Researcher: The target is an alpha/beta fold hydrolase from Enterobacteriaceae, possibly just one domain of it. The site spans two loops and the neighbouring strands and helices, and the binder is an antibody Fv.

Target sequence: MNTIYERGASPFIPGFELRDVVLENGIMLRVAIGGSGAPLVMLHGHPQNHVTWRKVAPELAKYYTVILPDLRGYGDSSKPASDETHRPYSKRVMANDIVMLMNALQIQTFSFIGDG

Starting binder: VH: QVQLQQSGAELARPGASVKLSCKASGYTFNWYNMNWVKQRTGQGLEWIGEININLGLIYYNEKFKGKATLTADKSSSTAYMQLSSLTSEDSAVYFCTRVDVDHSDGGYYFDYWGQGTLVTVSA VL: QAVVTQESALTTSPGETVTLTCRSSTGAITDSHFANWVQEKPDHLFTGLIGGTSNRLPGVPARFSGSLIGDKAALTITGAQTEDEAIYFCALKYNNVWVFGGGTKLTVL

This is the structural model for those sequences.
């Protein structure tokens, strides 16, 4: 069972709430969530965090339930140590975090927008 | 088959509270939003609020903030609405209705409705 | 709070085309309002017809169509039938909240 901590209103994105979601793999992701409608996940690129979406997320929240995680290693999410293989930050590992996040939120189907 | 089965009629005195239920069956309760609607004498409908079962996001009509409280129990597939500090203006029929959100068209659908619960507030 | 306005009553005849309208006090209705149309028949029998402006729910007869006309949302019944006599409500989404119109009583004579 995943643990979700409510963290109050986002100071950067109007109408969004912050949560910390502890995934089954032990990674904690900071997530901003807002809007109503079909789920839409927006993934920031390197070296950003979820606040990169602050200009577009409120408009999209008119149409979608918008979910904005900080990827592992960024923003207020867990920052596990990297090693010489860089495997803790591989695309596969980070993509699996998002799958685990959606499972923790009990979301079966969703759209996404990625930057990189 | 989708069904929304609402609790029976309520008779209450002013100042009391009532808690209405809406039991869902025939679909995965967690995957849809539940909405509540008040039908006034005559033909008017008022939207009260929506609860997103999975995310716990709750939005209220400003008129009903402090009057209505929406909750849900995933284990029993039941949505609830509590009405507090009842007055005669709260006498109405109350409906639960499911919202179906389709990714392909991005639309909202009030697709299934409960049978309604009559609330009567009398001195 | 926004006010959503509908004709209070309309009368048509079997086989005729009738259009019901829905107006927002805040300005032009767009797809961001996700206009819904809901039918109420006697004894509180509610049936969803249209969502997202123009999307017909499964099982709804093809004679029902939704659109935007000028600044308004519209429900058009092409070839009205006697069983279409009902009260029709529109609902508009304003960000995360909904506002219902007052309903249009459609009489089919």
């Amino acid at each position: 069972m995943n643990t979700i901590y409510e963290r109050g209103a986002s100071p950067f994105i109007p109408g969004f709430e912050l949560r910390d979601v502890v995934l089954e793999n032990g990674i904690m992701l900071r997530v901003a969530i807002g809007g109503s409608g079909a789920p839409l996940v927006m993934l920031h690129g390197h070296p950003q965090n979820h606040v990169t979406w602050r200009k577009v997320a409120p408009e999209l929240a008119k149409y979608y339930t918008v979910i904005l995680p900080d990827l592992r290693g960024y923003g207020d999410s867990s920052k596990p140590a990297s090693d010489e293989t860089h495997r803790p930050y591989s695309k596969r590992v980070m993509a699996n975090d998002i799958v685990m996040l959606m499972n923790a939120l009990q979301i079966q189907t969703f759209s996404f927008i990625g930057d990189g | 088959q989708v069904q929304l089965q609402q609790s029976g009629a309520e008779l209450a005195r002013p100042g009391a509270s009532v808690k209405l239920s809406c039991k869902a069956s025939g679909y995965t309760f967690n995957w849809y939003n539940m909405n509540w609607v008040k039908q006034r004498t005559g033909q008017g409908l008022e939207w009260i609020g929506e609860i997103n079962i999975n995310l716990g996001l709750i939005y209220y009509n400003e008129k009903f903030k402090g009057k209505a409280t929406l909750t849900a129990d995933k284990s029993s597939s039941t949505a609830y609405m509590q009405l507090s500090s009842l007055t005669s203006e709260d006498s109405a029929v109350y409906f639960c209705t499911r919202v179906d959100v389709d990714h392909s068209d991005g639309g909202y659908y009030f697709d299934y409705w409960g049978q309604g619960t009559l609330v009567t507030v009398s001195a | 709070q926004a006010v959503v306005t509908q004709e209070s009553a309309l009368t048509t005849s079997p086989g005729e085309t009738v259009t019901l309208t829905c107006r927002s006090s805040t300005g032009a209705i767009t797809d961001s309002h996700f206009a819904n149309w809901v039918q109420e028949k006697p004894d509180h029998l509610f049936t969803g017809l249209i969502g997202g402006t123009s999307n017909r729910l499964p099982g709804v007869p093809a004679r029902f169509s939704g659109s935007l006309i000028g600044d308004k949302a519209a429900l058009t019944i092409t070839g009205a039938q006697t069983e279409d006599e009902a009260i029709y409500f529109c609902a508009l989404k304003y960000n995360n909240v909904w506002v219902f119109g007052g309903g249009t009583k459609l009489t089919v004579l």

Modeller: The structures, and whether each mutation helps or hurts binding, are computed predictions that no measurement confirms. Numbering runs sequentially along each chain. Binder residues are marked HC (heavy chain) or LC (light chain); unmarked residues are the target's. Each candidate is built on and compared with the reference, the best design so far.

Researcher: HC Tyr108, in CDR-H3, rests against Ser36 and Gly37 in a target loop. Should HC p.Tyr108Trp be considered a predicted gain-of-binding mutation?

Modeller: No, it comes out neutral, and the reference stays. Tryptophan covers the same two residues, while a few contacts with Ile33, Gln106 and Gln108 disappear elsewhere. A larger ring seems to offer nothing here.

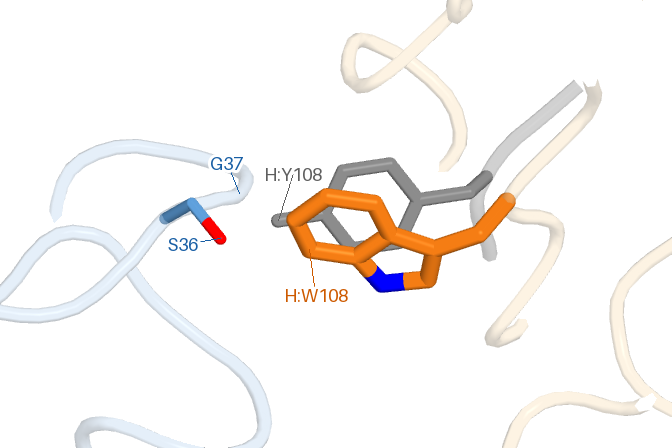
HC p.Tyr108Trp beside Ser36 and Gly37, with the old side chain gray, the new one orange and target residues blue. Only one of the repeated predictions is pictured each time, with dashes for its possible hydrogen bonds; the text goes by what most predictions agree on, which may be fewer bonds.

Researcher: Where does HC p.Tyr108Leu, replacing that same tyrosine, land relative to the reference?

Modeller: Above it in the predictions, so it becomes the reference. Leucine touches only Gly37. HC Trp31, HC Leu57 and HC Tyr59 gain contacts, while HC His103 and LC Phe34 lose some. A smaller side chain may let the neighbouring loops settle better.

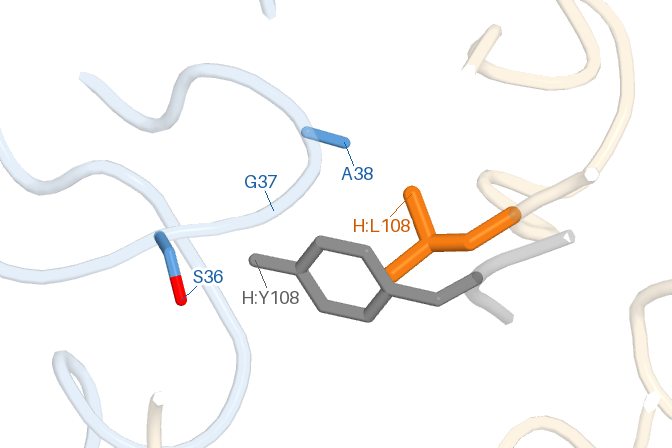
HC p.Tyr108Leu with Ser36, Gly37 and Ala38.

Researcher: HC His103, also in CDR-H3, now only grazes Thr109. Might HC p.His103Phe be expected to bind more poorly?

Modeller: Yes, far more poorly, with no reliable placement on the target. So faint a contact doesn't explain this, though histidine's polar ring may support the loop in a way phenylalanine cannot.

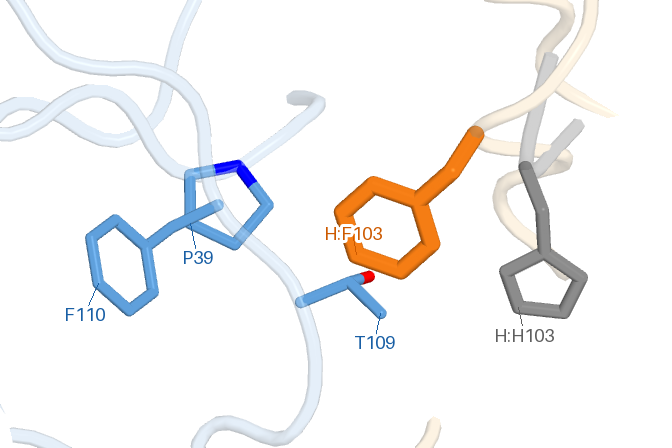
HC p.His103Phe overlaid on the reference pose, with Pro39, Thr109 and Phe110.

Researcher: HC Tyr59, in CDR-H2, lies against Gly35 and Ser36 and hydrogen-bonds to the Gly35 backbone. Does HC p.Tyr59Thr weaken the predicted interaction?

Modeller: Yes, severely, and the pose becomes uncertain. Glycine leaves its backbone exposed for a flat ring to cover. Threonine keeps a hydroxyl but probably lacks the reach and the surface.

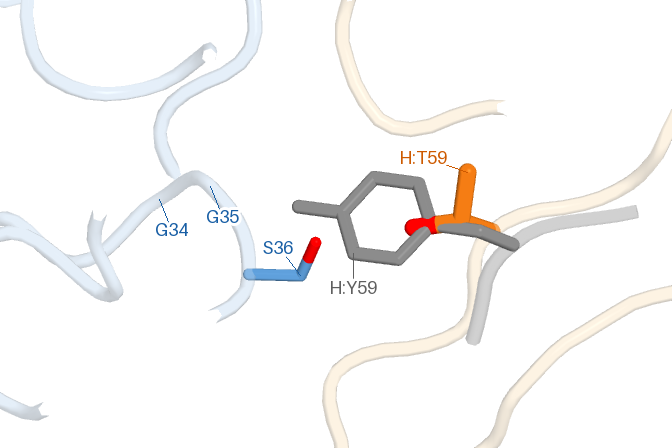
HC p.Tyr59Thr with Gly34, Gly35 and Ser36.

Researcher: HC Gly106, in CDR-H3, has no persistent target contact. Would HC p.Gly106Ile count as a gain of binding?

Modeller: No, it is predicted to lose binding. Isoleucine just brushes Tyr63 and Tyr64, and LC Phe34 regains Tyr63, but HC Trp31 and HC Tyr59 each lose a contact and LC Lys93 loses its hydrogen bond to the Ser36 backbone. The loop may need glycine's flexibility.

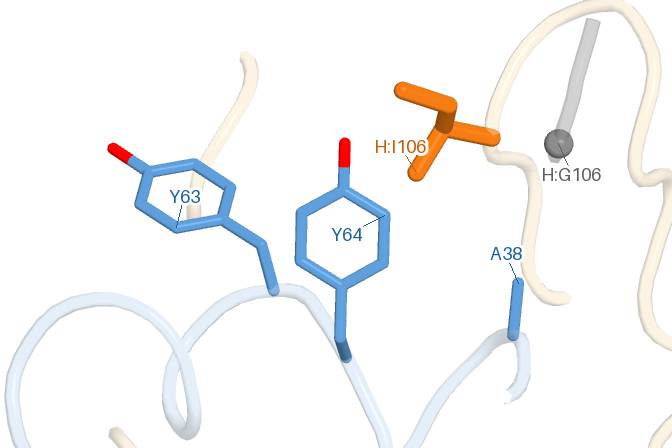
HC p.Gly106Ile with Ala38, Tyr63 and Tyr64.

Researcher: LC Asn96, in CDR-L3, sits against Gly35 and Ser36, hydrogen-bonding to the serine's side chain and backbone. Where does LC p.Asn96Thr land?

Modeller: Above the reference in predicted binding, and it is carried forward. Threonine keeps the packing without those bonds. LC Lys93 also gives up a bond to Ser36, but HC Glu50 gains one, and LC Phe34 meets Tyr63 again. Glutamate may simply be the better partner for the serine hydroxyl.

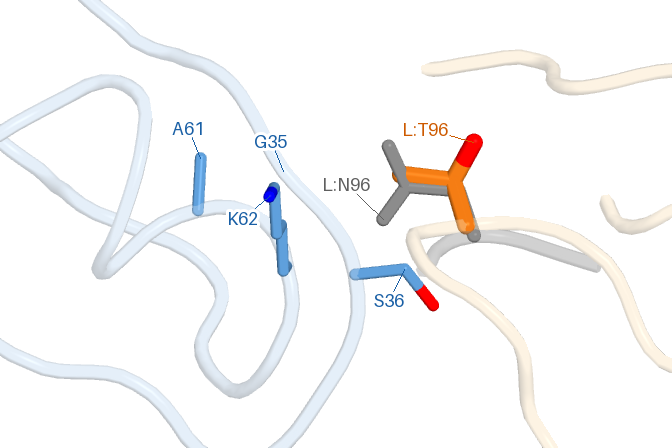
LC p.Asn96Thr with Gly35, Ser36, Ala61 and Lys62.

Researcher: HC Leu57, in CDR-H2, covers Ile33 and Gly34 on a target strand. Should we expect poorer binding from HC p.Leu57Ile?

Modeller: Yes, much poorer binding is expected. Isoleucine keeps Ile33 but misses Gly34. The two side chains are equally large and similarly hydrophobic, so branching nearer the backbone probably spoils the fit.

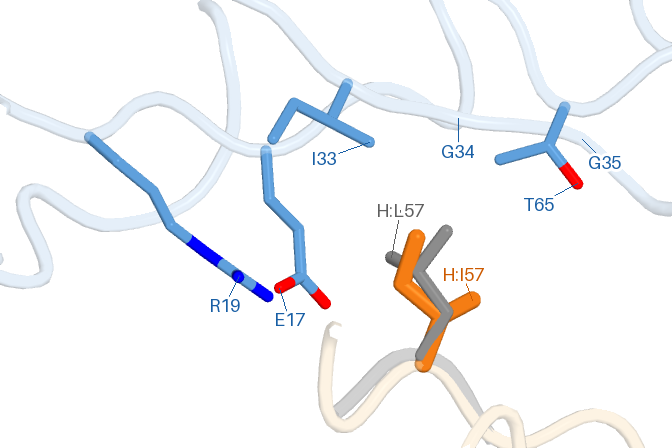
HC p.Leu57Ile with Glu17, Arg19, Ile33 and Gly34.

Researcher: HC Asn54, in the same CDR, hydrogen-bonds to the backbone of Leu105 and Gln106. Does HC p.Asn54Glu weaken the interaction?

Modeller: Yes, greatly in the model, which finds no dependable pose. Asparagine's amide can donate hydrogen bonds to backbone carbonyls. Glutamate is longer and negatively charged, and would likely repel them.

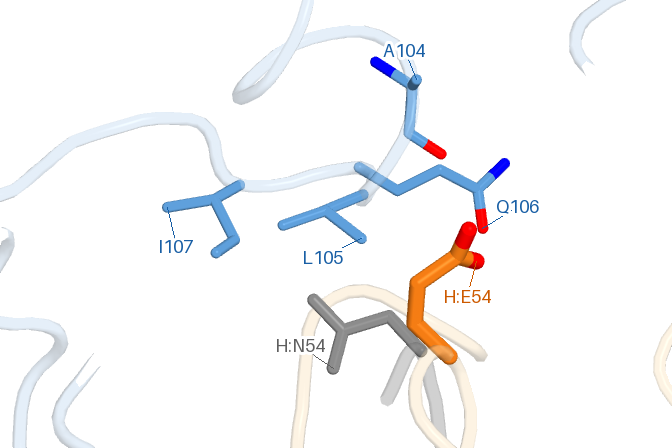
HC p.Asn54Glu overlaid on the reference pose, with Leu105, Gln106 and Ile107.

Researcher: The next candidate combines HC p.Asn52Asp, HC p.Leu57Tyr and HC p.Ser104Gln. HC Asn52 skims Thr65, HC Leu57 covers Ile33 and Gly34, and HC Ser104 has no lasting contact. Is this a gain-of-binding combination?

Modeller: No, a large loss is predicted, and the complex is poorly defined. Replacing the shape-sensitive leucine is a plausible cause, but the three effects cannot be separated.

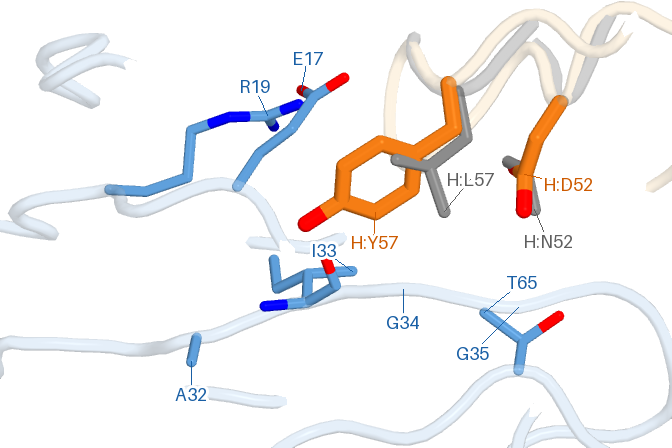
HC p.Leu57Tyr and HC p.Asn52Asp overlaid on the reference pose, with Ile33, Gly34 and Thr65.

Researcher: Now take HC p.Asn52Leu with LC p.Ser32Thr and LC p.Asn95Ser. HC Asn52 skims Thr65, LC Ser32 in CDR-L1 touches Tyr63, and LC Asn95 in CDR-L3 touches Lys62. Where does this candidate land?

Modeller: Its computed binding is above the reference, so all three are kept. HC Leu52 lightly touches Gly35, Ser36 and Thr65, and both new LC residues keep their partners on the helix. HC Leu57 extends to Glu17, while LC Thr96 leaves Ser36. The fit may be snugger, but no single mutation can take the credit.

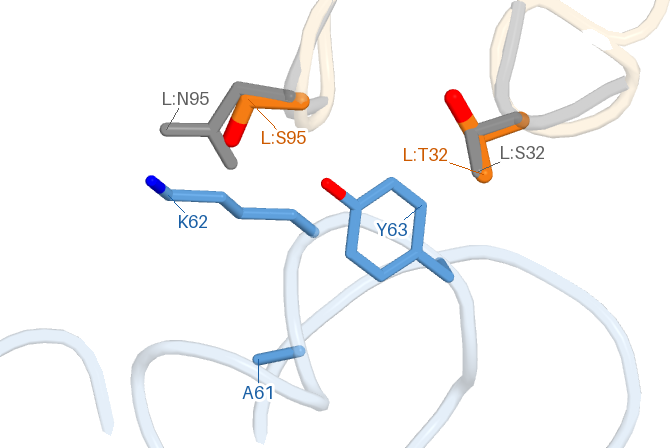
LC p.Asn95Ser and LC p.Ser32Thr with Ala61, Lys62 and Tyr63.

Researcher: HC Trp31, in CDR-H1, lies against Gln106 and Gln108, HC Leu57 spans Glu17, Ile33 and Gly34, and HC Gly107 makes no regular contact. Might HC p.Trp31Phe, HC p.Leu57Ser and HC p.Gly107Asp together bind more poorly?

Modeller: Yes, they are expected to bind far worse, with no settled pose. Two packing side chains shrink and CDR-H3 trades a glycine for a charge; any of these could be responsible.

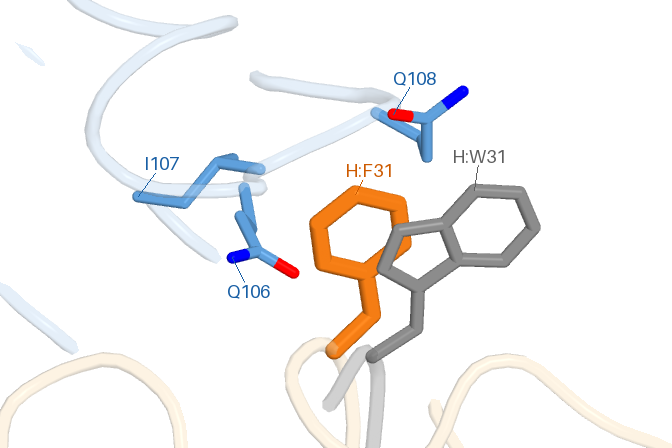
HC p.Trp31Phe overlaid on the reference pose, with Gln106, Ile107 and Gln108.

Researcher: LC Lys93, in CDR-L3, touches Ser36 and hydrogen-bonds to the backbones of both Ser36 and Lys62. Does LC p.Lys93Leu weaken the interaction?

Modeller: Yes, the prediction drops sharply and the docking is no longer trustworthy. Lysine's amino group appears to bridge the target's loop and helix, which leucine's hydrocarbon side chain cannot do.

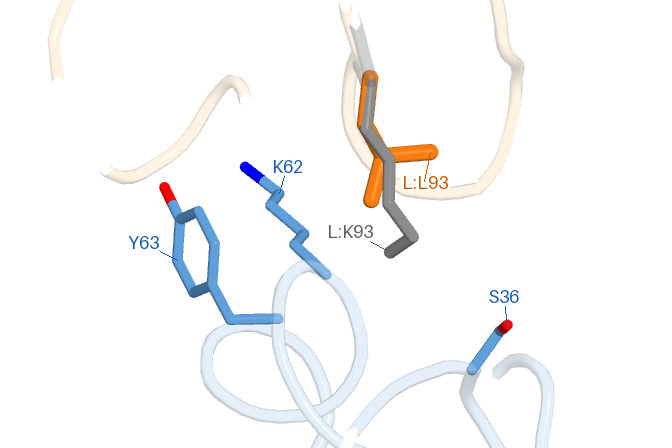
LC p.Lys93Leu overlaid on the reference pose, with Ser36, Lys62 and Tyr63.

Researcher: HC Leu108 rests on Gly37. Should HC p.Leu108Pro be considered a gain-of-binding mutation?

Modeller: Yes, it gains predicted binding and becomes the reference. Proline makes no consistent target contact, and HC His103 leaves Thr109, so contacts don't explain the gain. Proline may steady CDR-H3; both it and leucine suggest that this position does better with less bulk than an aromatic ring.

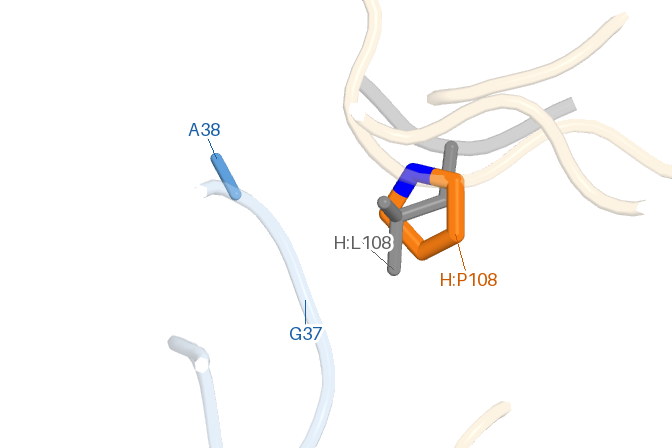
HC p.Leu108Pro with Gly37 and Ala38.

Researcher: HC Glu50, in CDR-H2, hydrogen-bonds to Ser36. Where does HC p.Glu50Phe land?

Modeller: Far below the reference in the predictions, without a credible pose. Phenylalanine cannot replace that bond, and its ring may crowd the serine.

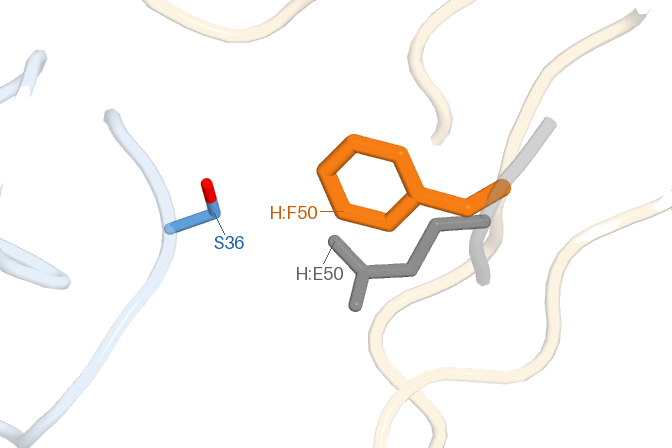
HC p.Glu50Phe with Ser36.

Researcher: HC Asp102, in CDR-H3, hydrogen-bonds to Thr109 through its own backbone. Might HC p.Asp102Gln bind more poorly?

Modeller: No, it is expected to bind better, and it is carried forward. Glutamine nestles against Pro39 and Ile107 and hydrogen-bonds to the backbone of Gln108 and Thr109, although HC Asn30 loses its bond to Gln106. A longer, neutral side chain that both donates and accepts hydrogen bonds probably suits this partly hydrophobic spot.

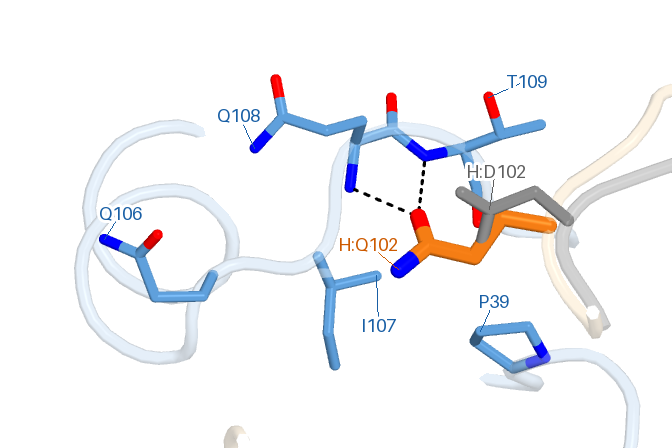
HC p.Asp102Gln with Pro39, Ile107, Gln108 and Thr109.

Researcher: LC Thr32 leans on Tyr63. Does LC p.Thr32Pro weaken the interaction?

Modeller: No, predicted binding is essentially unaffected, and the reference stands. Proline also meets Tyr63, and HC His103 picks up a hydrogen bond to Gln108. Compact packing seems sufficient here, even without a hydroxyl.

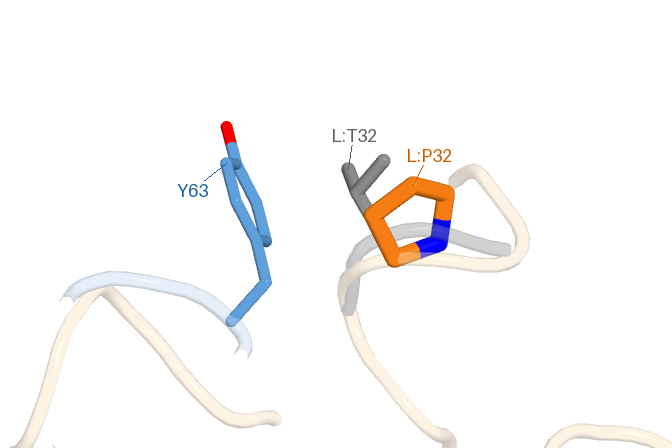
LC p.Thr32Pro with Tyr63.

Researcher: HC Asn30, in CDR-H1, touches Gln106. Would HC p.Asn30Phe count as a gain of binding?

Modeller: No, it is modelled as neutral and is not adopted. Phenylalanine still touches Gln106, and HC Lys74 gains a hydrogen bond there. However, HC Trp31 loses Gln106 and HC Asn54 loses its bond to Leu105, so the changes may cancel.

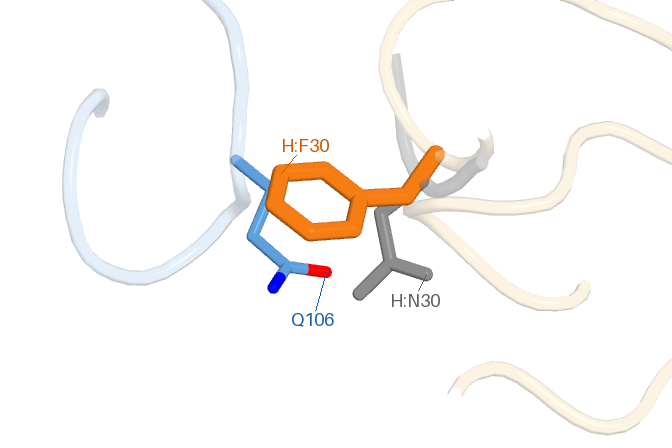
HC p.Asn30Phe with Gln106.

Researcher: Which design is best overall?

Modeller: The one carrying HC p.Asn52Leu, HC p.Asp102Gln, HC p.Tyr108Pro, LC p.Ser32Thr, LC p.Asn95Ser and LC p.Asn96Thr. It is predicted to bind far better than the start, with a confidently modelled interface.

Final binder: VH: QVQLQQSGAELARPGASVKLSCKASGYTFNWYNMNWVKQRTGQGLEWIGEILINLGLIYYNEKFKGKATLTADKSSSTAYMQLSSLTSEDSAVYFCTRVDVQHSDGGPYFDYWGQGTLVTVSA VL: QAVVTQESALTTSPGETVTLTCRSSTGAITDTHFANWVQEKPDHLFTGLIGGTSNRLPGVPARFSGSLIGDKAALTITGAQTEDEAIYFCALKYSTVWVFGGGTKLTVL

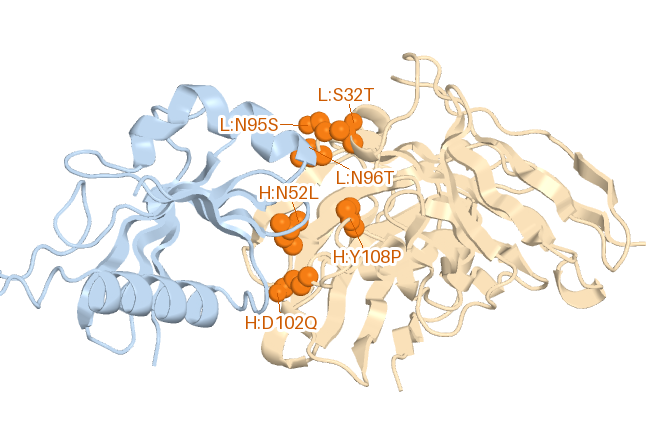
The final complex, with the target pale blue, the binder pale orange and side chains that differ from the start as orange spheres.

Researcher: What does this target want from a binder?

Modeller: The predictions favor hydrogen bonds to its exposed backbone, supported by closely fitted packing. Around Gly35 and Ser36, that means the ring and hydroxyl of HC Tyr59, the donor LC Lys93 bridging to Lys62, and the acceptor HC Glu50 on the serine hydroxyl. From Leu105 to Thr109, they favor neutral amides at HC Asn54 and HC Gln102. HC Leu57 supplies the preferred shape over Ile33 and Gly34; HC Leu55 and HC Trp31 add packing, though neither is varied alone.

Compact side chains suit LC positions 32, 95 and 96, and CDR-H3 does best with HC His103, HC Gly106 and HC Pro108, despite their scant direct contact. The predictions argue against hydrophobic replacements for HC Glu50, HC His103 or LC Lys93, an acid at HC position 54, shortening HC Tyr59, and branching near the backbone at HC positions 57 or 106.